# Designing a nanobody against KaiB

An arginine on one strand of the target sits among acidic side chains of the starting nanobody's CDR2 loop. That target is the circadian clock protein KaiB from Nocardioides sp. Nothing here has been made or assayed: every structure and binding effect is a computed prediction.

Target: MSTHLFRLFVAGASPRSFRAQQSLEALVAAALPDEREVIEVIDVLERPDLAEEAGVVATPLVVRERPLPTRRVVGDLSDPFRLADALGLDRPLRSISKERPT

Starting binder: QVQLVESGGGLVQVGGSLRLSCVVSGSIPGPYLLGWYRQAPGKRREMVADIDNDGDAEYAGSVKGRFTISRDNAKKTSYLQMNNVKPEDTGVYYCRLASFEGYWGQGTQVTVSS

The predicted pose of the binder on its target:
């Protein structure tokens, strides 16, 4: 099982940026509990060069760079099932989705 | 402070070979990936290869079978062996270290002459 690599592009130290980071971290921890992952967080206001190189036109943006193929998802990252599907992490979401009304 | 220094770039004939090296100085807490990217004039920087701490490598389709990435964790060095080079391999090659903070080298030019 290879290491997963994500880049998270955010704009400034804002509550929206923090929530995006927390959403991604929680998803990755739940989806990949036994695997190594690397999450690089990039503030496009501090590193506009990296945003330009990656073709960032809106934030928050998550790019799964590893494993290939590359996956990109932009916008509201708050729905863990939609985020997982977009990033190809749909298989191991059991710990997130086990809550059910009885 | 983490720094990445590339070496080994230069002029190489079509069909030839070249080996790039990237030395990491400083300390990185936790796991990290080492990779090579390249940028041709007028194009976006693109992934060429990367390799994790356990030696598991991935390659862009355009270089698979011709290039080999490796790493020496004791020397904190990654290598890109470029075999059977083609004109489209011309560009500036950048070493990357991916962790919570990403680090890039300054780049080394590879020019494939016909």

The arginine is target R66. Numbering is sequential, rather than by an antibody scheme. Each step makes binder substitutions in the parent sequence, the best design so far, and is compared with it.

## Step 1

Q: Binder D50 and D52 form salt bridges with target R66, and D52 also hydrogen-bonds to target T3. What is the expected effect of D50N+D52V?

A: It is expected to diminish binding greatly. No reliable pose emerges, probably because R66 loses both negative partners.

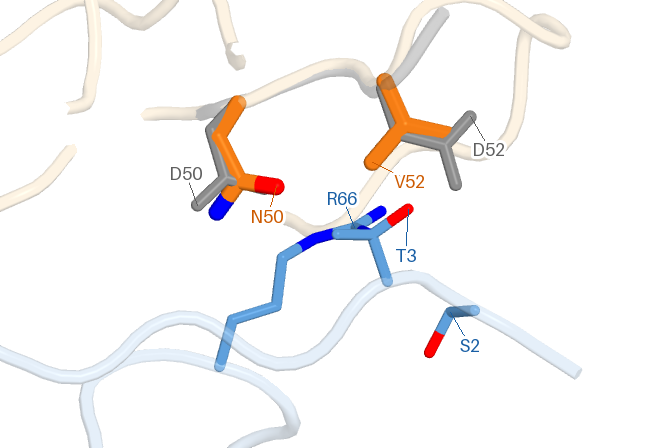
D50N+D52V overlaid on the parent's pose near target S2, T3 and R66, with old side chains gray, new ones orange and target residues blue. The close-ups each come from a single predicted structure, whose polar contacts are dashed; only those that persist from model to model count as bonds in the text.

## Step 2

Q: Binder D54 pairs with target R36, while F100 packs against target V41 and shares a backbone hydrogen bond with it. Does D54F+F100R strengthen the hold?

A: Yes, predicted binding strengthens, and this becomes the parent sequence. F54 packs on target E35 and R36, whose salt bridge passes to binder D52. R100 keeps the backbone bond and pairs with target E25. Either substitution could be responsible.

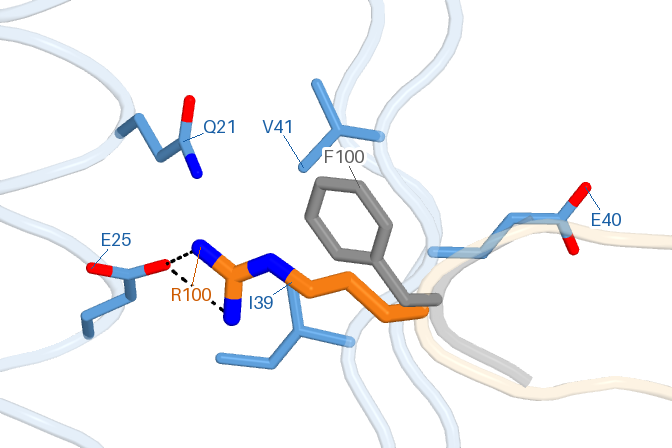
F100R near target E25 and V41.

## Step 3

Q: Binder P31 grazes target D34, E35, E37 and V38, and A98 packs on target L5. Does P31G+A98I qualify as an improvement?

A: It doesn't; predicted binding goes down. G31 makes no lasting contact. I98 still meets L5, but binder L33 no longer does, perhaps crowded out.

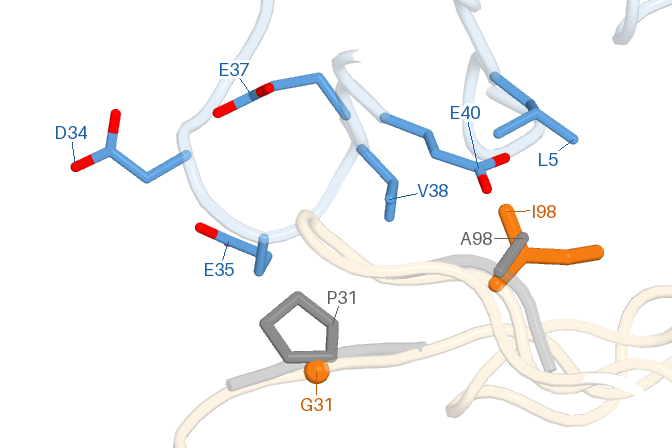
P31G+A98I near target L5, E35 and V38.

## Step 4

Q: Binder D50 and E58 pair with target R66, and E58 also bonds to target L68's backbone. How does D50Y+E58T look?

A: Very poor; predicted binding deteriorates sharply, with no dependable pose. Stripping charge from around R66 is a likely cause, and tyrosine may not fit.

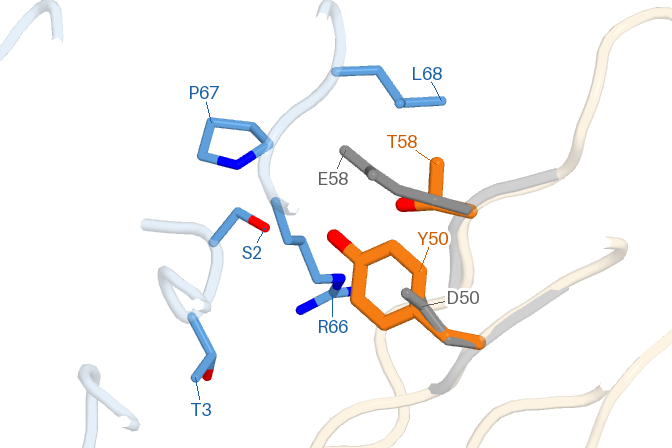
D50Y+E58T overlaid on the parent's pose near target R66, P67 and L68.

## Step 5

Q: Binder D56 makes a backbone hydrogen bond to target R66, and E58 touches target R66, P67 and L68. What does D56W+E58Q do to the complex?

A: It strengthens it in the model, and both substitutions carry forward. W56 keeps the backbone bond and packs on target S2. Q58 gives up a salt bridge but bonds to the backbones of target E65 and L68, plausibly because an amide can donate as well as accept hydrogen bonds.

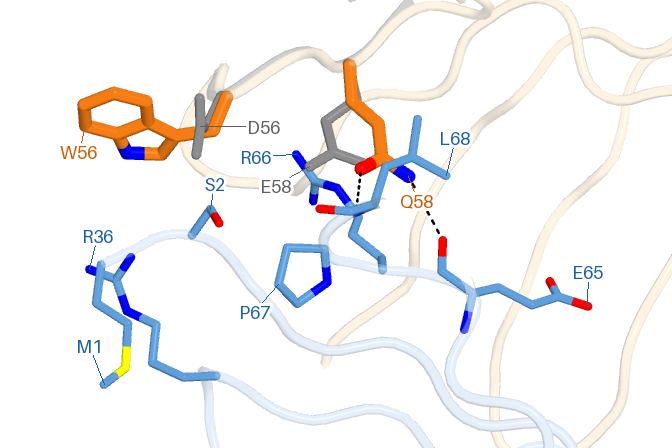
D56W+E58Q near target S2, E65, R66 and L68.

## Step 6

Q: Binder F54 packs on target E35 and R36, and Q58 bonds to target E65 and L68. What should we expect from F54D+Q58E?

A: Much weaker predicted binding. D54 only brushes target M1 and R36, and E58 loses the bond to E65. Both losses probably contribute.

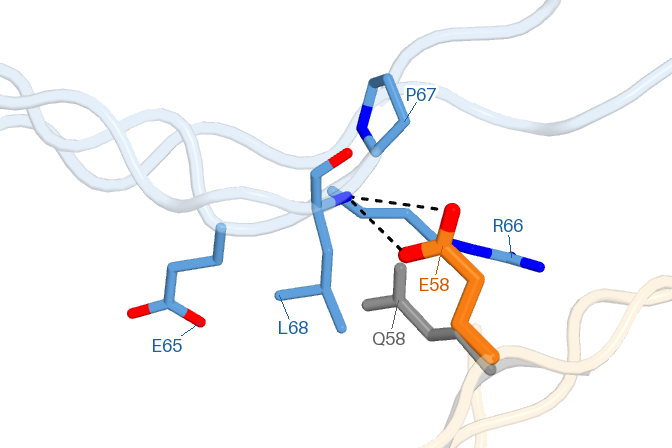
Q58E near target E65, R66 and L68.

## Step 7

Q: Binder Y32 skims target V38, and S99 skims target V38, I39 and E40. Does Y32K+S99N tighten the grip?

A: No, modelled binding gets weaker. K32 packs on V38 and bonds to the backbones of target D34 and E37, while N99 stays marginal. The contacts do not explain the decline.

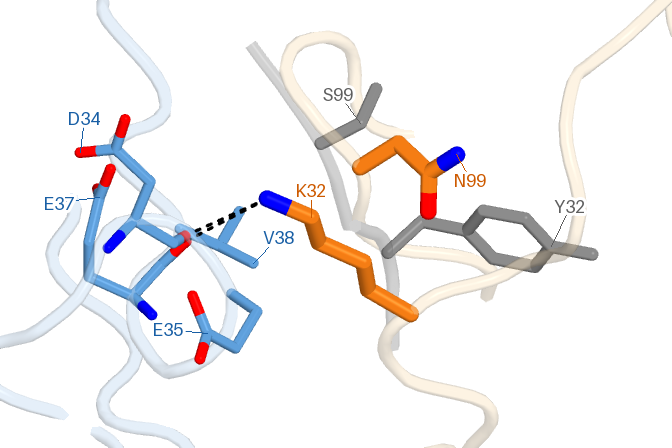
Y32K+S99N near target D34, E37 and V38.

## Step 8

Q: Binder R96 bridges target E40 and E65, close to target R7, and G102 grazes E40. Does R96E+G102N make the cut?

A: It doesn't; predicted binding drops steeply, and the pose becomes uncertain. Repulsion from two target glutamates likely outweighs any attraction to R7.

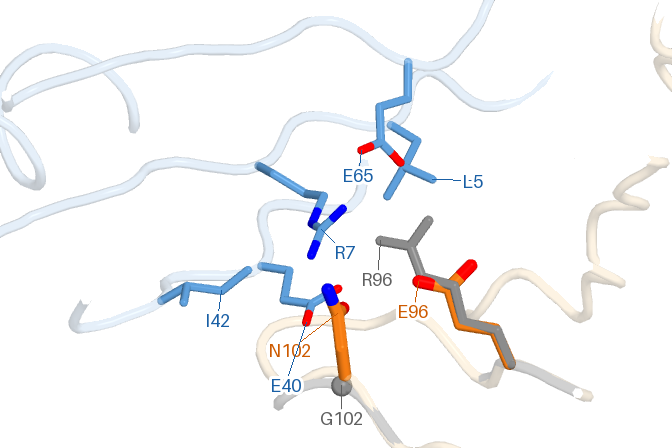
R96E+G102N overlaid on the parent's pose near target R7, E40 and E65.

## Step 9

Q: Binder L33 packs on target L5, V38 and R66, while S99 lightly touches target V38 to E40. How does L33F+S99R look?

A: Very poor, with predicted binding far lower. R99 stays peripheral. F33 additionally reaches target T3 and H4, but binder D52 loses its salt bridge to R66 and W56 its backbone bond. The ring may wedge these partners apart.

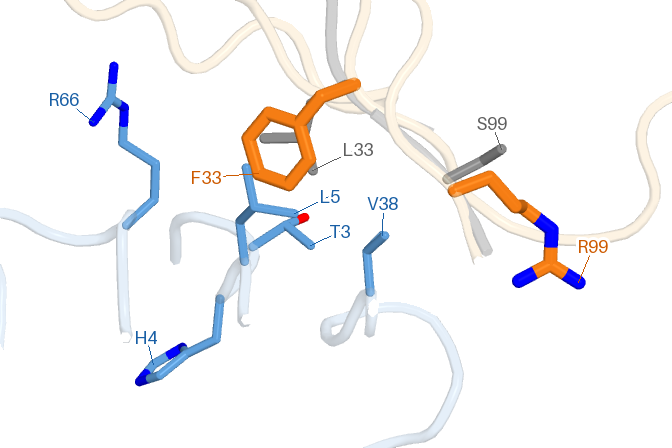
L33F+S99R near target T3, L5, V38 and R66.

## Step 10

Q: Binder S99 hardly engages the target, and R100 bonds backbone to backbone with target V41. What does S99F+R100Q do to the complex?

A: It weakens it, by prediction. Both new residues only skim the strand around target I39, and the lost backbone bond may be the cost.

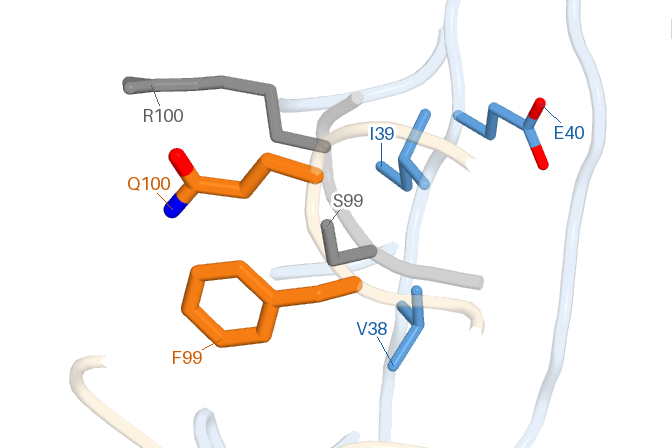
S99F+R100Q near target V38, I39 and E40.

## Step 11

Q: Binder L33 rests on target L5, V38 and R66, and G102 grazes target E40. What is the expected effect of L33V+G102P?

A: It is expected to enhance binding, giving a new parent sequence. V33 keeps L5 and R66, P102 packs on target E40 and L50, and binder D50 now packs against R66. Valine may allow a closer fit, while proline may stiffen CDR3.

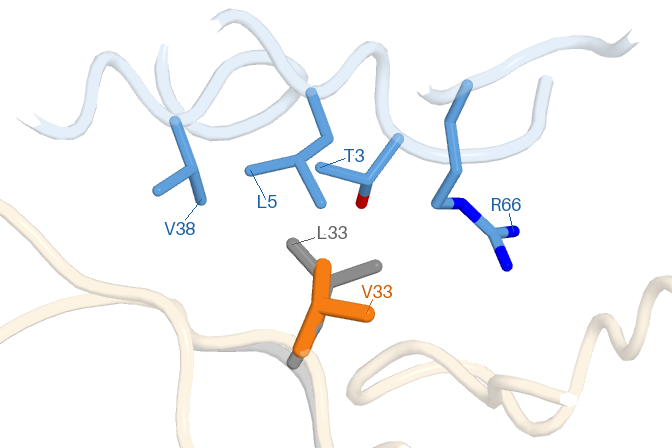
L33V near target L5, V38 and R66.

## Step 12

Q: Binder P31 now packs on target E35, and I51 brushes target R66. Does P31L+I51W strengthen the hold?

A: No, computed binding weakens. L31 shifts to target R36 and V38, while W51 still only brushes R66. Losing proline's rigidity may matter, as in step 3.

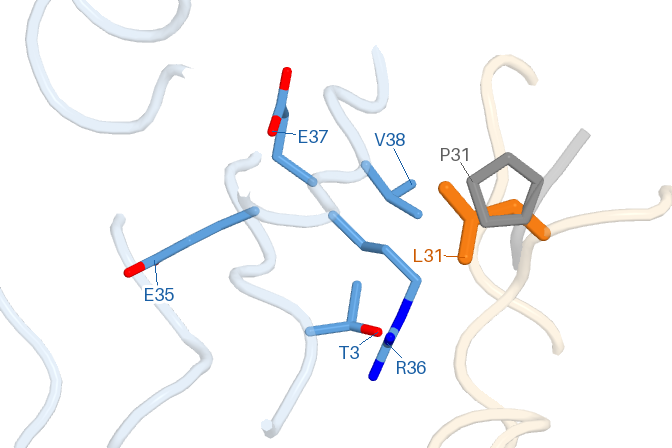
P31L near target E35, R36 and V38.

## Step 13

Q: Binder V33 packs on target L5 and R66, and P102 on target E40 and L50. Is V33L+P102I worth keeping?

A: It isn't; predicted binding falls a long way. L33 regains target V38, but I102 misses L50, and binder Q58 and R100 lose their bonds to target E65 and V41. Extra bulk may shift the whole binder.

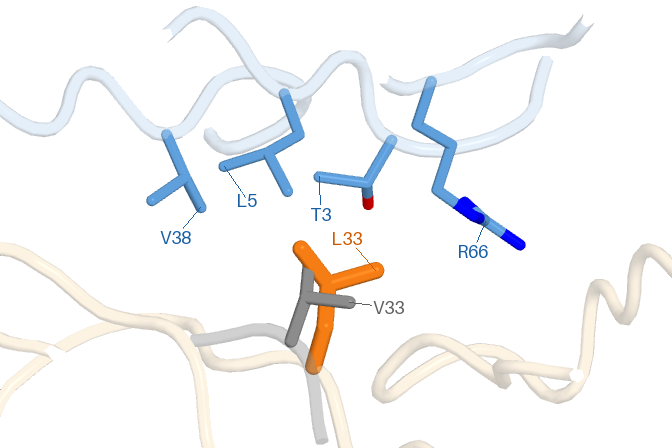
V33L near target L5, V38 and R66.

## Step 14

Q: Binder Q58 bonds to the backbones of target E65 and L68, and A98 touches target L5. How does Q58D+A98L look?

A: Very poor; predicted binding deteriorates badly, without a trustworthy pose. Aspartate is shorter and lacks the amide donor, and leucine may overfill the space by L5.

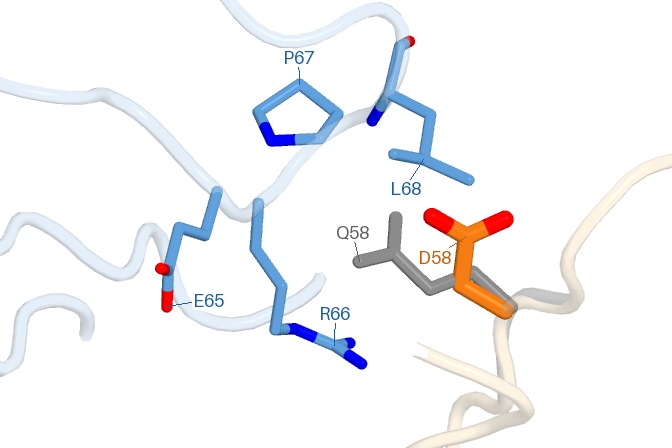
Q58D overlaid on the parent's pose near target E65, R66 and L68.

## Step 15

Q: Binder F54 packs on target R36, while R100 pairs with target E25 and bonds to target V41. What does F54W+R100I do to the complex?

A: Nothing notable is predicted, so the parent sequence stays. W54 still packs on R36, and I100 keeps the backbone bond. The E25 salt bridge seems dispensable, unless tryptophan compensates.

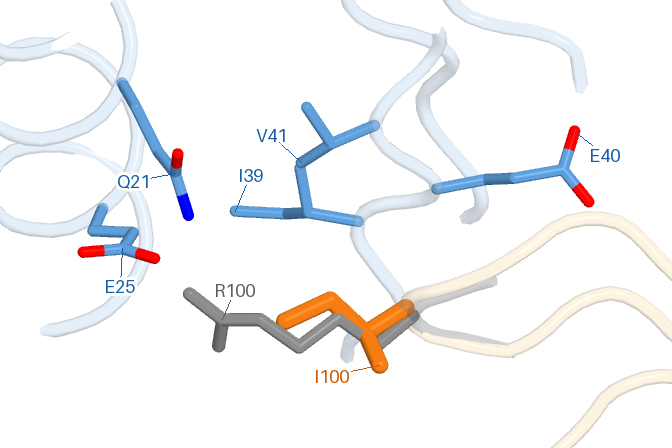
R100I near target E25 and V41.

## Step 16

Q: Binder P31 meets target E35, and Q58 bonds to target E65 and L68. What should we expect from P31A+Q58Y?

A: It is expected to diminish binding severely. A31 makes only glancing contact. Y58 bonds to target S2 instead, and binder V33 lifts off target L5 and R66, suggesting a displaced fit.

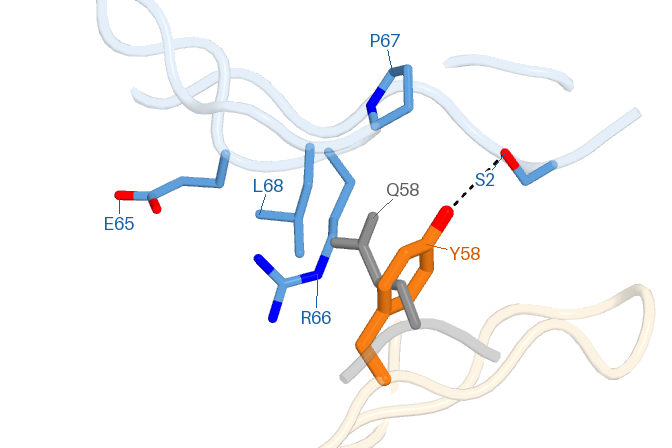
Q58Y near target S2, R66 and L68.

## Step 17

Q: Binder F54 lies against target R36, and Q58 holds the backbones of target E65 and L68. Does F54D+Q58L strengthen the hold?

A: No, predicted binding gets weaker. D54 pairs with R36, but L58 only packs on target R66. That salt bridge apparently cannot repay the lost packing and hydrogen bonds.

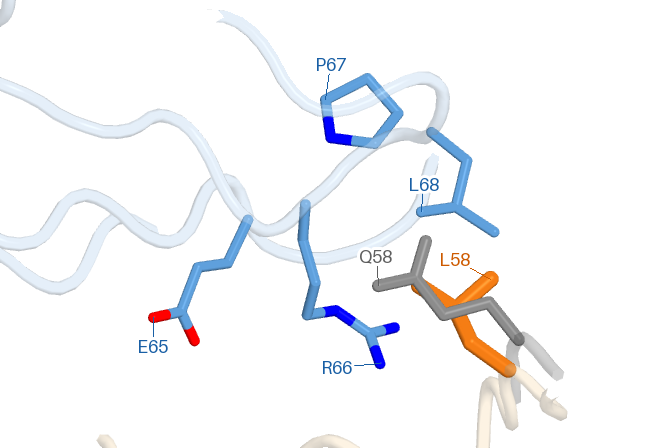
Q58L near target E65, R66 and L68.

## What this target wants

The best design comes from step 11 and carries L33V+D54F+D56W+E58Q+F100R+G102P. It is predicted to bind far better than the start, with a confidently modelled interface.

Final binder: QVQLVESGGGLVQVGGSLRLSCVVSGSIPGPYVLGWYRQAPGKRREMVADIDNFGWAQYAGSVKGRFTISRDNAKKTSYLQMNNVKPEDTGVYYCRLASREPYWGQGTQVTVSS

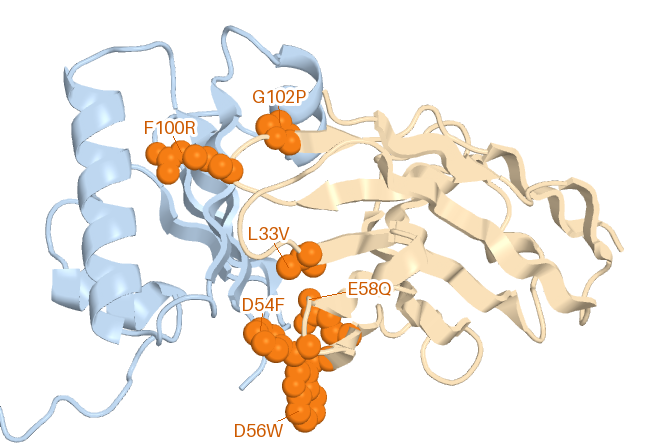
The final complex, with the target pale blue, the binder pale orange and side chains that differ from the start as orange spheres.

Substitutions always come in pairs, so single-position preferences are inferences. The predictions favor binder D50 and D52 around target R66, flanked by W56 on target S2 and Q58 on the nearby backbone. They favor an aromatic residue at binder 54 against target R36, and R96 facing target E40 and E65.

Small hydrophobic side chains, binder V33 and A98, suit target L5, and prolines suit binder 31 and 102. At binder 100, the backbone bond to target V41 seems to matter more than charge. Framework residues R45 and W104, never varied, meet target E53 and L50.

The predictions argue against neutralizing binder 50 and 52, reversing the charge at 96, replacing Q58, or adding bulk at 33 and 98.